Client: My target is a CBS domain-containing protein from Bacteroidota: MNRKSKVSEIMAEKLIVADSHNSFTQIMDFFTRSKIHHLPITQNNKIIGIVSLSDVIRYLGRVLEEGKTTSISEISSGFSLDSVMTKNPYCLKTTDTIESAFEEISKGGFHALPIIKDDETLVGIVTAIDLVRWYDQMM

My starting design is a 66-residue minibinder: MLITPGMTREEVKEVLKKSKKIKEEDIDIVANLYFQLVGKNPDGTQASPEVKELLRFLFKSLGLIK

Where does it sit?

Consultant: On a mostly helical, hydrophobic surface. The binder's third helix lays Leu54, Phe57, Leu58 and Leu62 across a patch that includes target Phe24, Met28, Phe31, Leu53, Ile57 and Leu60. Its second helix adds Val30, Leu33 and a salt bridge from Asp26 to target Arg58. All structures and binding changes here are computed, not measured.

Client: How does S48T+K66N fare against the starting design?

Consultant: Far better, by prediction. Binder loop residue 48 grazes target Thr70 as serine, and Thr69 too as threonine, while residue 66 has no lasting contact either way. That hardly explains so large a gain, and neither mutation can be credited alone. This becomes the parent sequence, on which new variants are built.

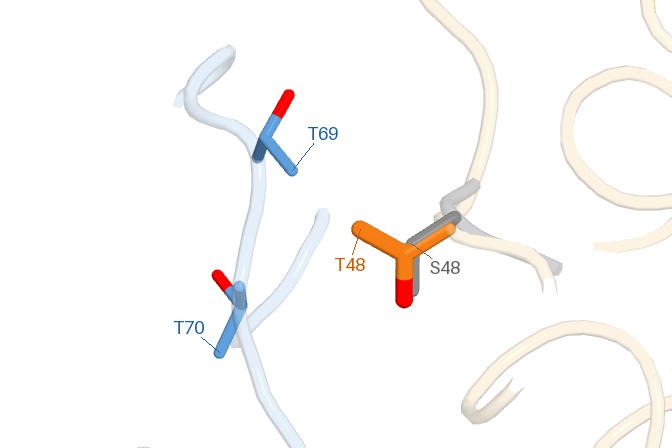
S48T beside target Thr69 and Thr70, with the old side chain gray, the new one orange and target residues blue. Each close-up shows one of several predicted models, with close polar atoms joined by dashes; the text counts only contacts that most of the models share.

Client: Is F57M+L58Y an improvement or a regression over the parent sequence?

Consultant: A large predicted regression. Binder Phe57 rests against target Met28, Phe31 and Thr32, whereas methionine only skims the surface. Tyrosine at 58 keeps target Ile57 but trades Val56 and Leu60 for Leu53. Together they probably spoil the hydrophobic fit.

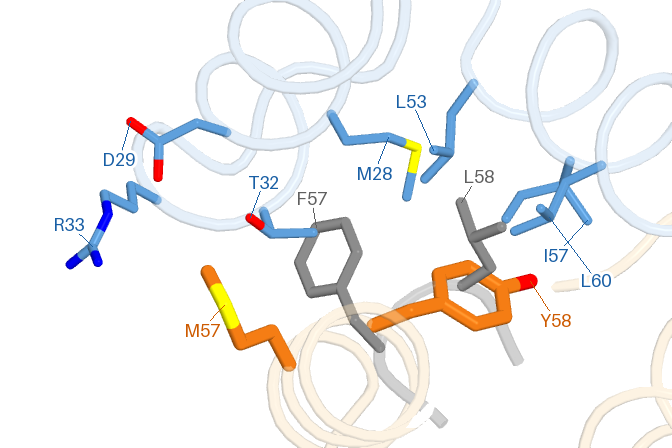
F57M+L58Y with target Met28, Thr32, Leu53, Ile57 and Leu60.

Client: Does T45R improve affinity?

Consultant: Yes, predicted affinity improves. In the binder's loop, threonine only brushes target Gly67, while arginine hydrogen-bonds to the backbone of target Leu64 and Gly67. Its length likely brings its donors within reach of those carbonyls. T45R joins the parent sequence.

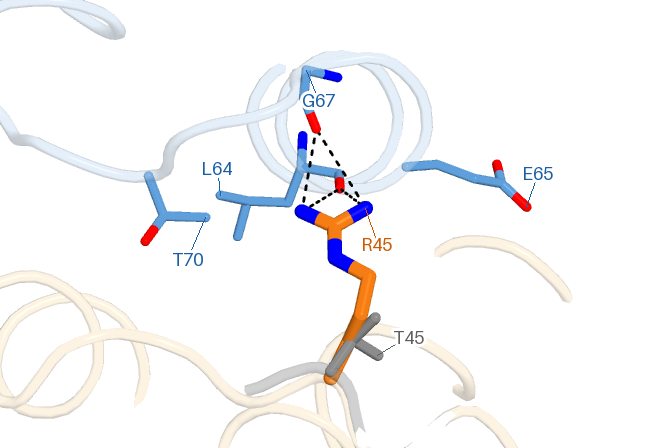
T45R with target Leu64, Glu65, Gly67 and Thr70.

Client: Does E50D+F59H sacrifice binding strength?

Consultant: Yes, modelled strength falls sharply. In the parent sequence, Glu50 lies against target Ile72 and Phe59 against target Ile57. The variant cannot be placed reliably, so its contacts are unknown.

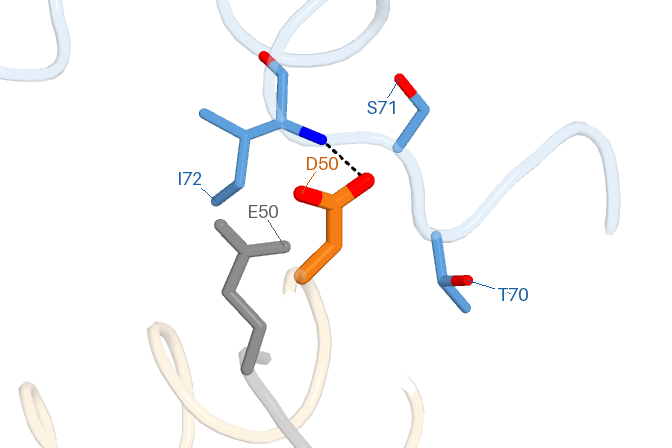
E50D with target Thr70, Ser71 and Ile72.

Client: Is E50D+V51I a gain-of-affinity pair?

Consultant: No, expected affinity is about unchanged, so the parent sequence stays. The shorter Asp50 loosens its contact with target Ile72, while binder Ile51 adds target Thr70 and Ser71 to Leu64 and Ile75. This hints that F59H drives the previous loss, unless isoleucine is compensating here.

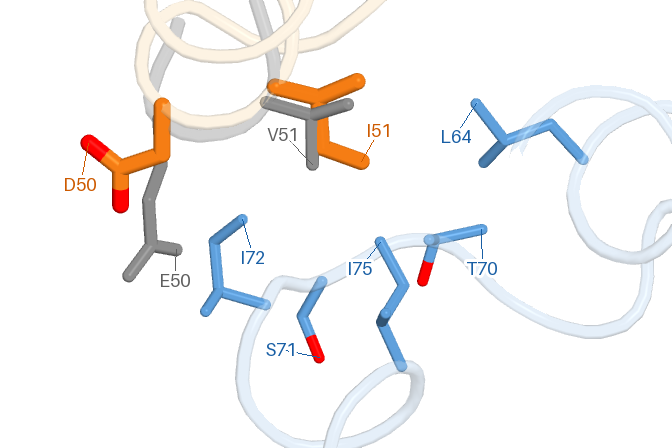
E50D+V51I with target Leu64, Thr70, Ser71, Ile72 and Ile75.

Client: Is binding better after L54M, or not?

Consultant: It is predicted to be worse. Methionine keeps leucine's contacts with target Phe24, Met28 and Leu60 and adds Ile72, so lost contacts are not the explanation. Branched, less flexible leucine may simply fit this patch better.

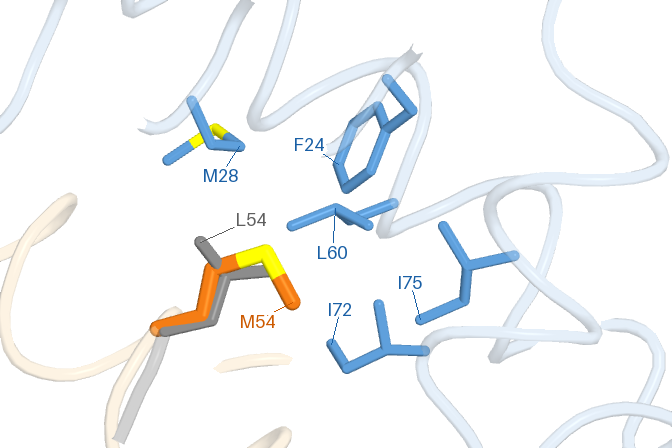
L54M with target Phe24, Met28, Leu60, Ile72 and Ile75.

Client: How does N32D+L55Q compare with the parent sequence?

Consultant: It fares worse in the predictions. Binder residue 32 shifts its light contact from target Glu65 to Leu64, and residue 55 loses target Leu64 while still grazing Leu60. Added polarity near these leucines may be the cost, despite new hydrogen bonds elsewhere.

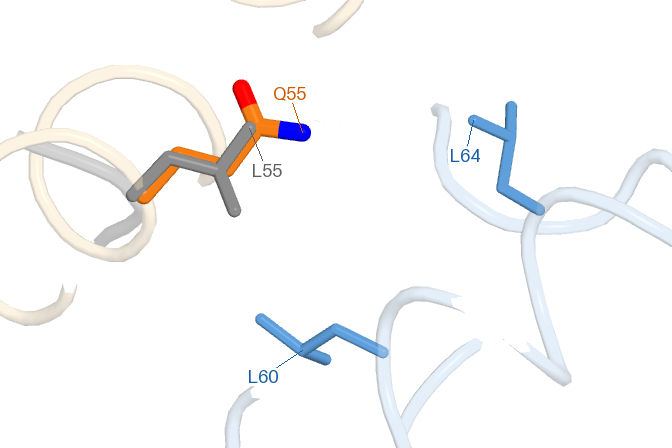
L55Q with target Leu60 and Leu64.

Client: For binding, is Q36E+E50M a step forward or back?

Consultant: A long step back, as computed. Binder Gln36 ordinarily skims target Leu64, and Glu50 meets target Ile72. The variant has no trustworthy bound arrangement, so contacts cannot assign the blame.

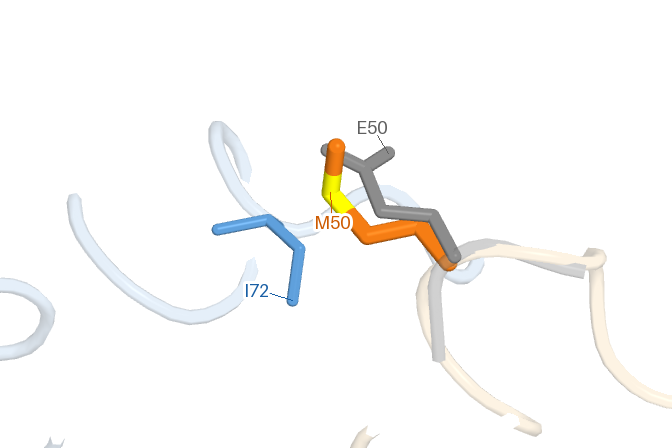
E50M near target Ile72, with the variant laid onto the pose of the parent sequence.

Client: Can you tell me whether S61E improves affinity?

Consultant: It does, by prediction. Binder Ser61, in the third helix, hydrogen-bonds to target His37 through its backbone. Glutamate uses its side chain instead and also leans on target Leu53, so its extra reach probably helps. S61E is carried forward.

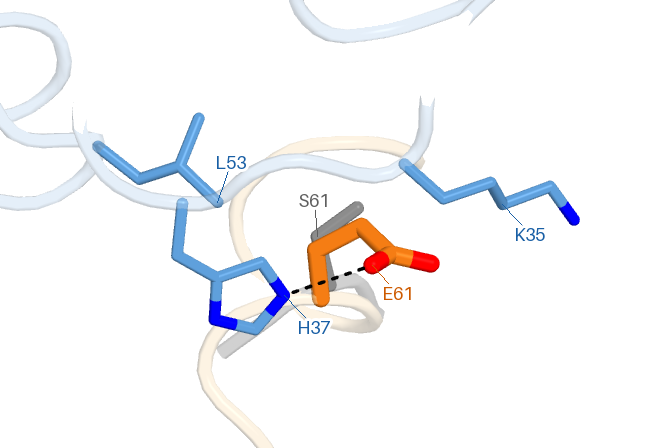
S61E with target Lys35, His37 and Leu53.

Client: Does L62M cost any binding strength?

Consultant: No, modelled strength is preserved. Both side chains cover target Leu53, Ser54 and Ile57, suggesting some freedom in hydrophobic shape here. The parent sequence keeps leucine.

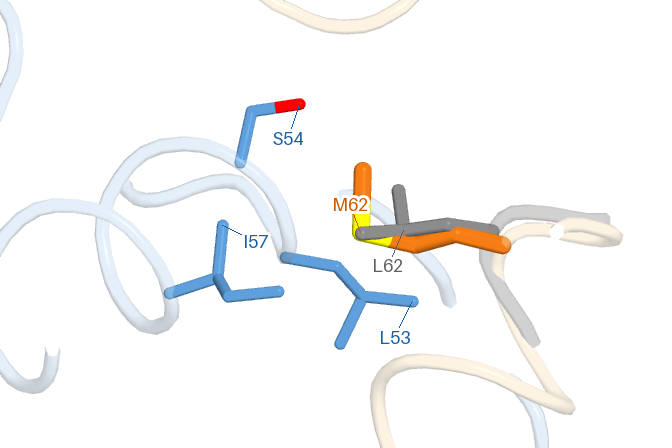
L62M with target Leu53, Ser54 and Ile57.

Client: Is E50L a gain-of-affinity mutation?

Consultant: No, it greatly reduces predicted affinity. Leucine sits against target Ile72 just as glutamate does, so the contacts don't explain the drop. A hydrophobic neighbour does not always call for a hydrophobic partner.

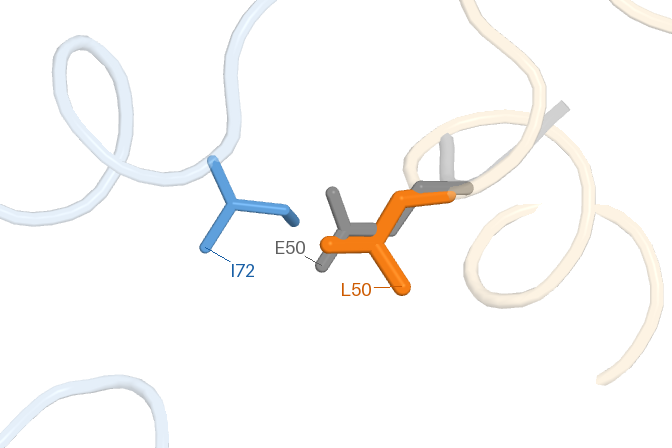
E50L with target Ile72.

Client: Is binding better after E61Q?

Consultant: No, it is expected to be worse. Glutamine still touches target Leu53, but its hydrogen bond to target His37 comes from the backbone, as serine's does. That suggests the side-chain bond is what glutamate contributes.

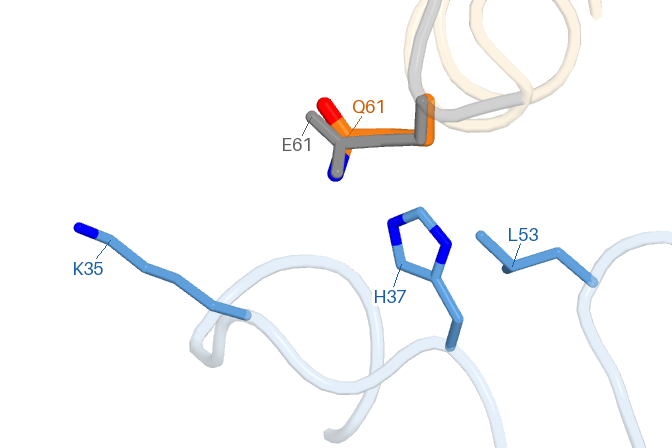
E61Q with target Lys35, His37 and Leu53.

Client: How does E50K fare?

Consultant: Far worse, in the predictions. Lysine reverses the charge and keeps only a glancing contact with target Ile72. Since leucine also loses and aspartate is tolerated alongside V51I, I infer that negative charge matters at binder position 50, though no salt bridge appears.

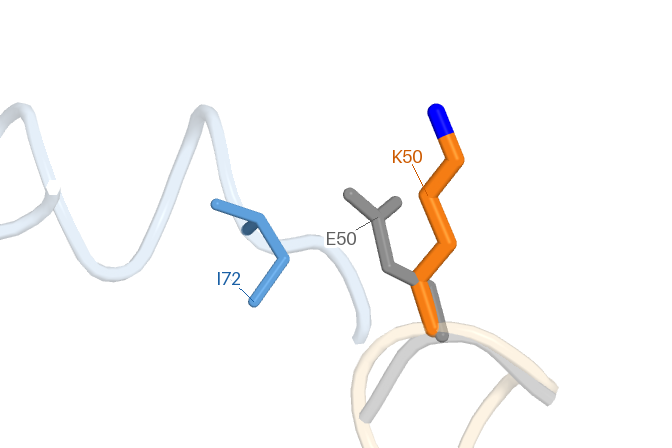
E50K with target Ile72.

Client: Is K21L an improvement or a regression?

Consultant: Neither; computed binding is on par. This binder loop residue hydrogen-bonds to target Ser54 through its backbone, which leucine does too.

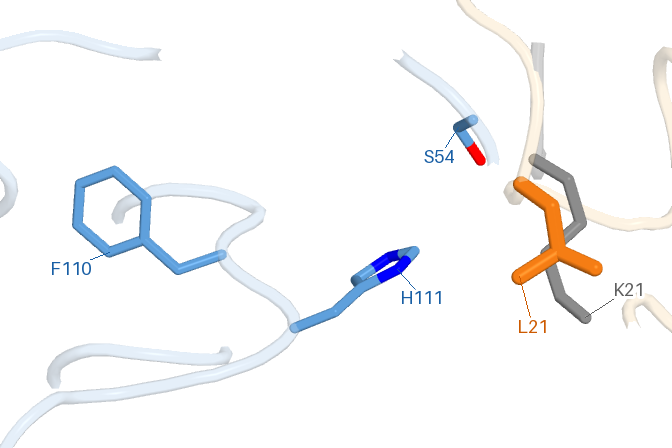
K21L with target Ser54, Phe110 and His111.

Client: Does K21R raise affinity?

Consultant: No, predicted affinity is steady. The same backbone bond to target Ser54 persists, so the side chain seems to matter little. Lys21 stays in the parent sequence.

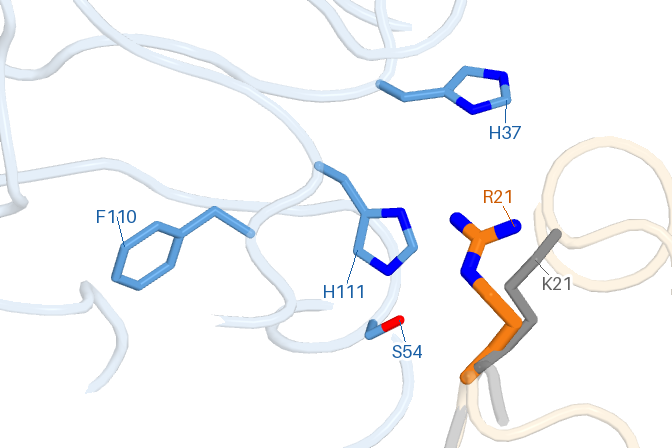
K21R with target His37, Ser54, Phe110 and His111.

Client: Does D26E+F57T give up binding strength?

Consultant: Yes, a great deal, as modelled. Binder Glu26 still touches target Arg58 but lacks aspartate's salt bridge. The small Thr57 keeps target Thr32 and loses Met28 and Phe31. Either loss could matter, though both variants that remove the binder's Phe57 ring do far worse.

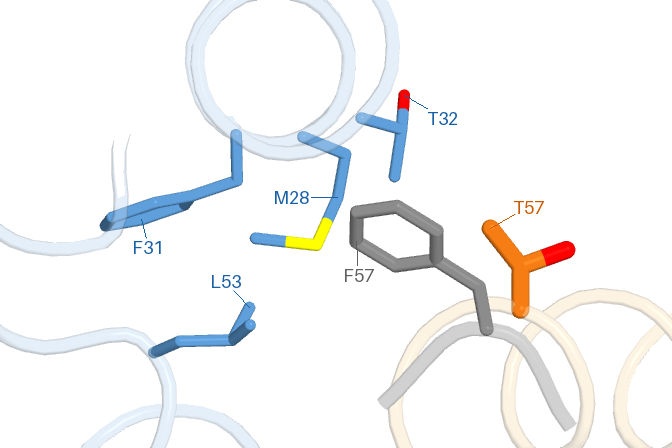
F57T with target Met28, Phe31, Thr32 and Leu53.

Client: Does I29R+Q36L bring a gain in affinity?

Consultant: Yes, expected affinity improves. On the binder's second helix, Arg29 keeps isoleucine's contact with target Gly61 and forms a salt bridge with Glu65, despite lying against the target's positive Arg62. Binder Leu36 brushes target Thr70 as well as Leu64. The salt bridge is a plausible contributor, but neither mutation is isolated. Both enter the parent sequence.

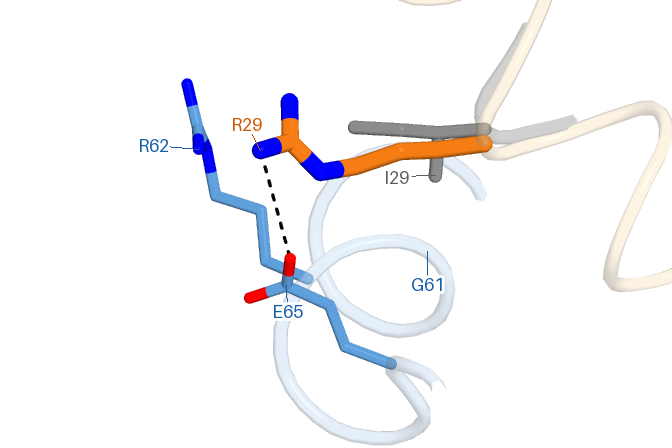
I29R with target Gly61, Arg62 and Glu65.

Client: Is binding better after A47Q+E61R, or not?

Consultant: Not better; it is predicted to be about unchanged, and neither mutation is kept. Binder Arg61 replaces the bond to target His37 with bonds to the backbone of target Phe31, Ser34 and Ile36. Binder Gln47 adds a light touch on target Leu64, while neighbouring Gln46 loses its backbone bond to target Thr70. Gains and losses may cancel.

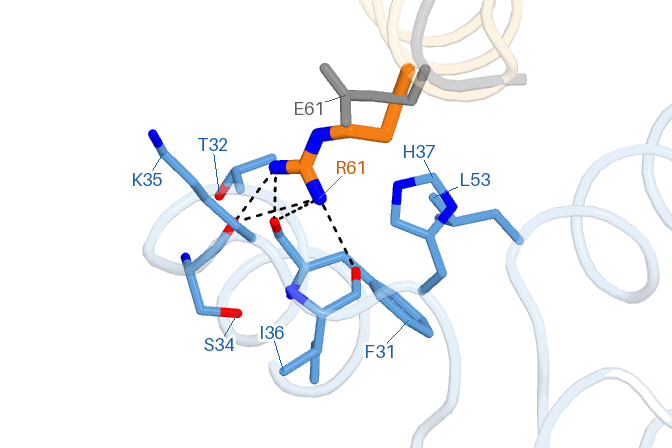
E61R with target Phe31, Ser34, Lys35, Ile36, His37 and Leu53.

Client: Which design is best overall?

Consultant: The one carrying I29R+Q36L+T45R+S48T+S61E+K66N. It is predicted to bind far better than the start, with a confidently modelled interface: MLITPGMTREEVKEVLKKSKKIKEEDIDRVANLYFLLVGKNPDGRQATPEVKELLRFLFKELGLIN

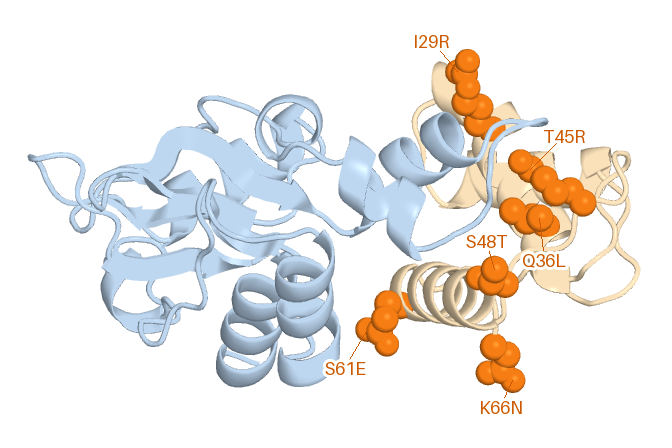
The final complex, with the target pale blue, the binder pale orange and side chains that differ from the start as orange spheres.

Client: So what does this target want from a binder?

Consultant: The predictions favor a hydrophobic core of binder Leu54, Phe57 and Leu58 against the target's helices, flanked by Val30, Leu33, Phe59 and leucine or methionine at 62.

Around it, they favor long polar side chains: Arg45 reaching the target's backbone near Leu64, and a side-chain hydrogen bond from position 61, such as glutamate's to target His37. Binder position 50 appears to need an acidic residue. The best design also pairs binder Asp26 with target Arg58 and binder Arg29 with target Glu65, although I29R+Q36L, like S48T+K66N, is supported only as a pair. Position 21 is tolerant, apparently because its backbone makes the contact.

The predictions disfavor leucine or lysine at 50, methionine at 54 and glutamine at 61. On the evidence of paired mutations, they also argue against removing the ring at 57 or putting more polar side chains at 55, 58 and 59.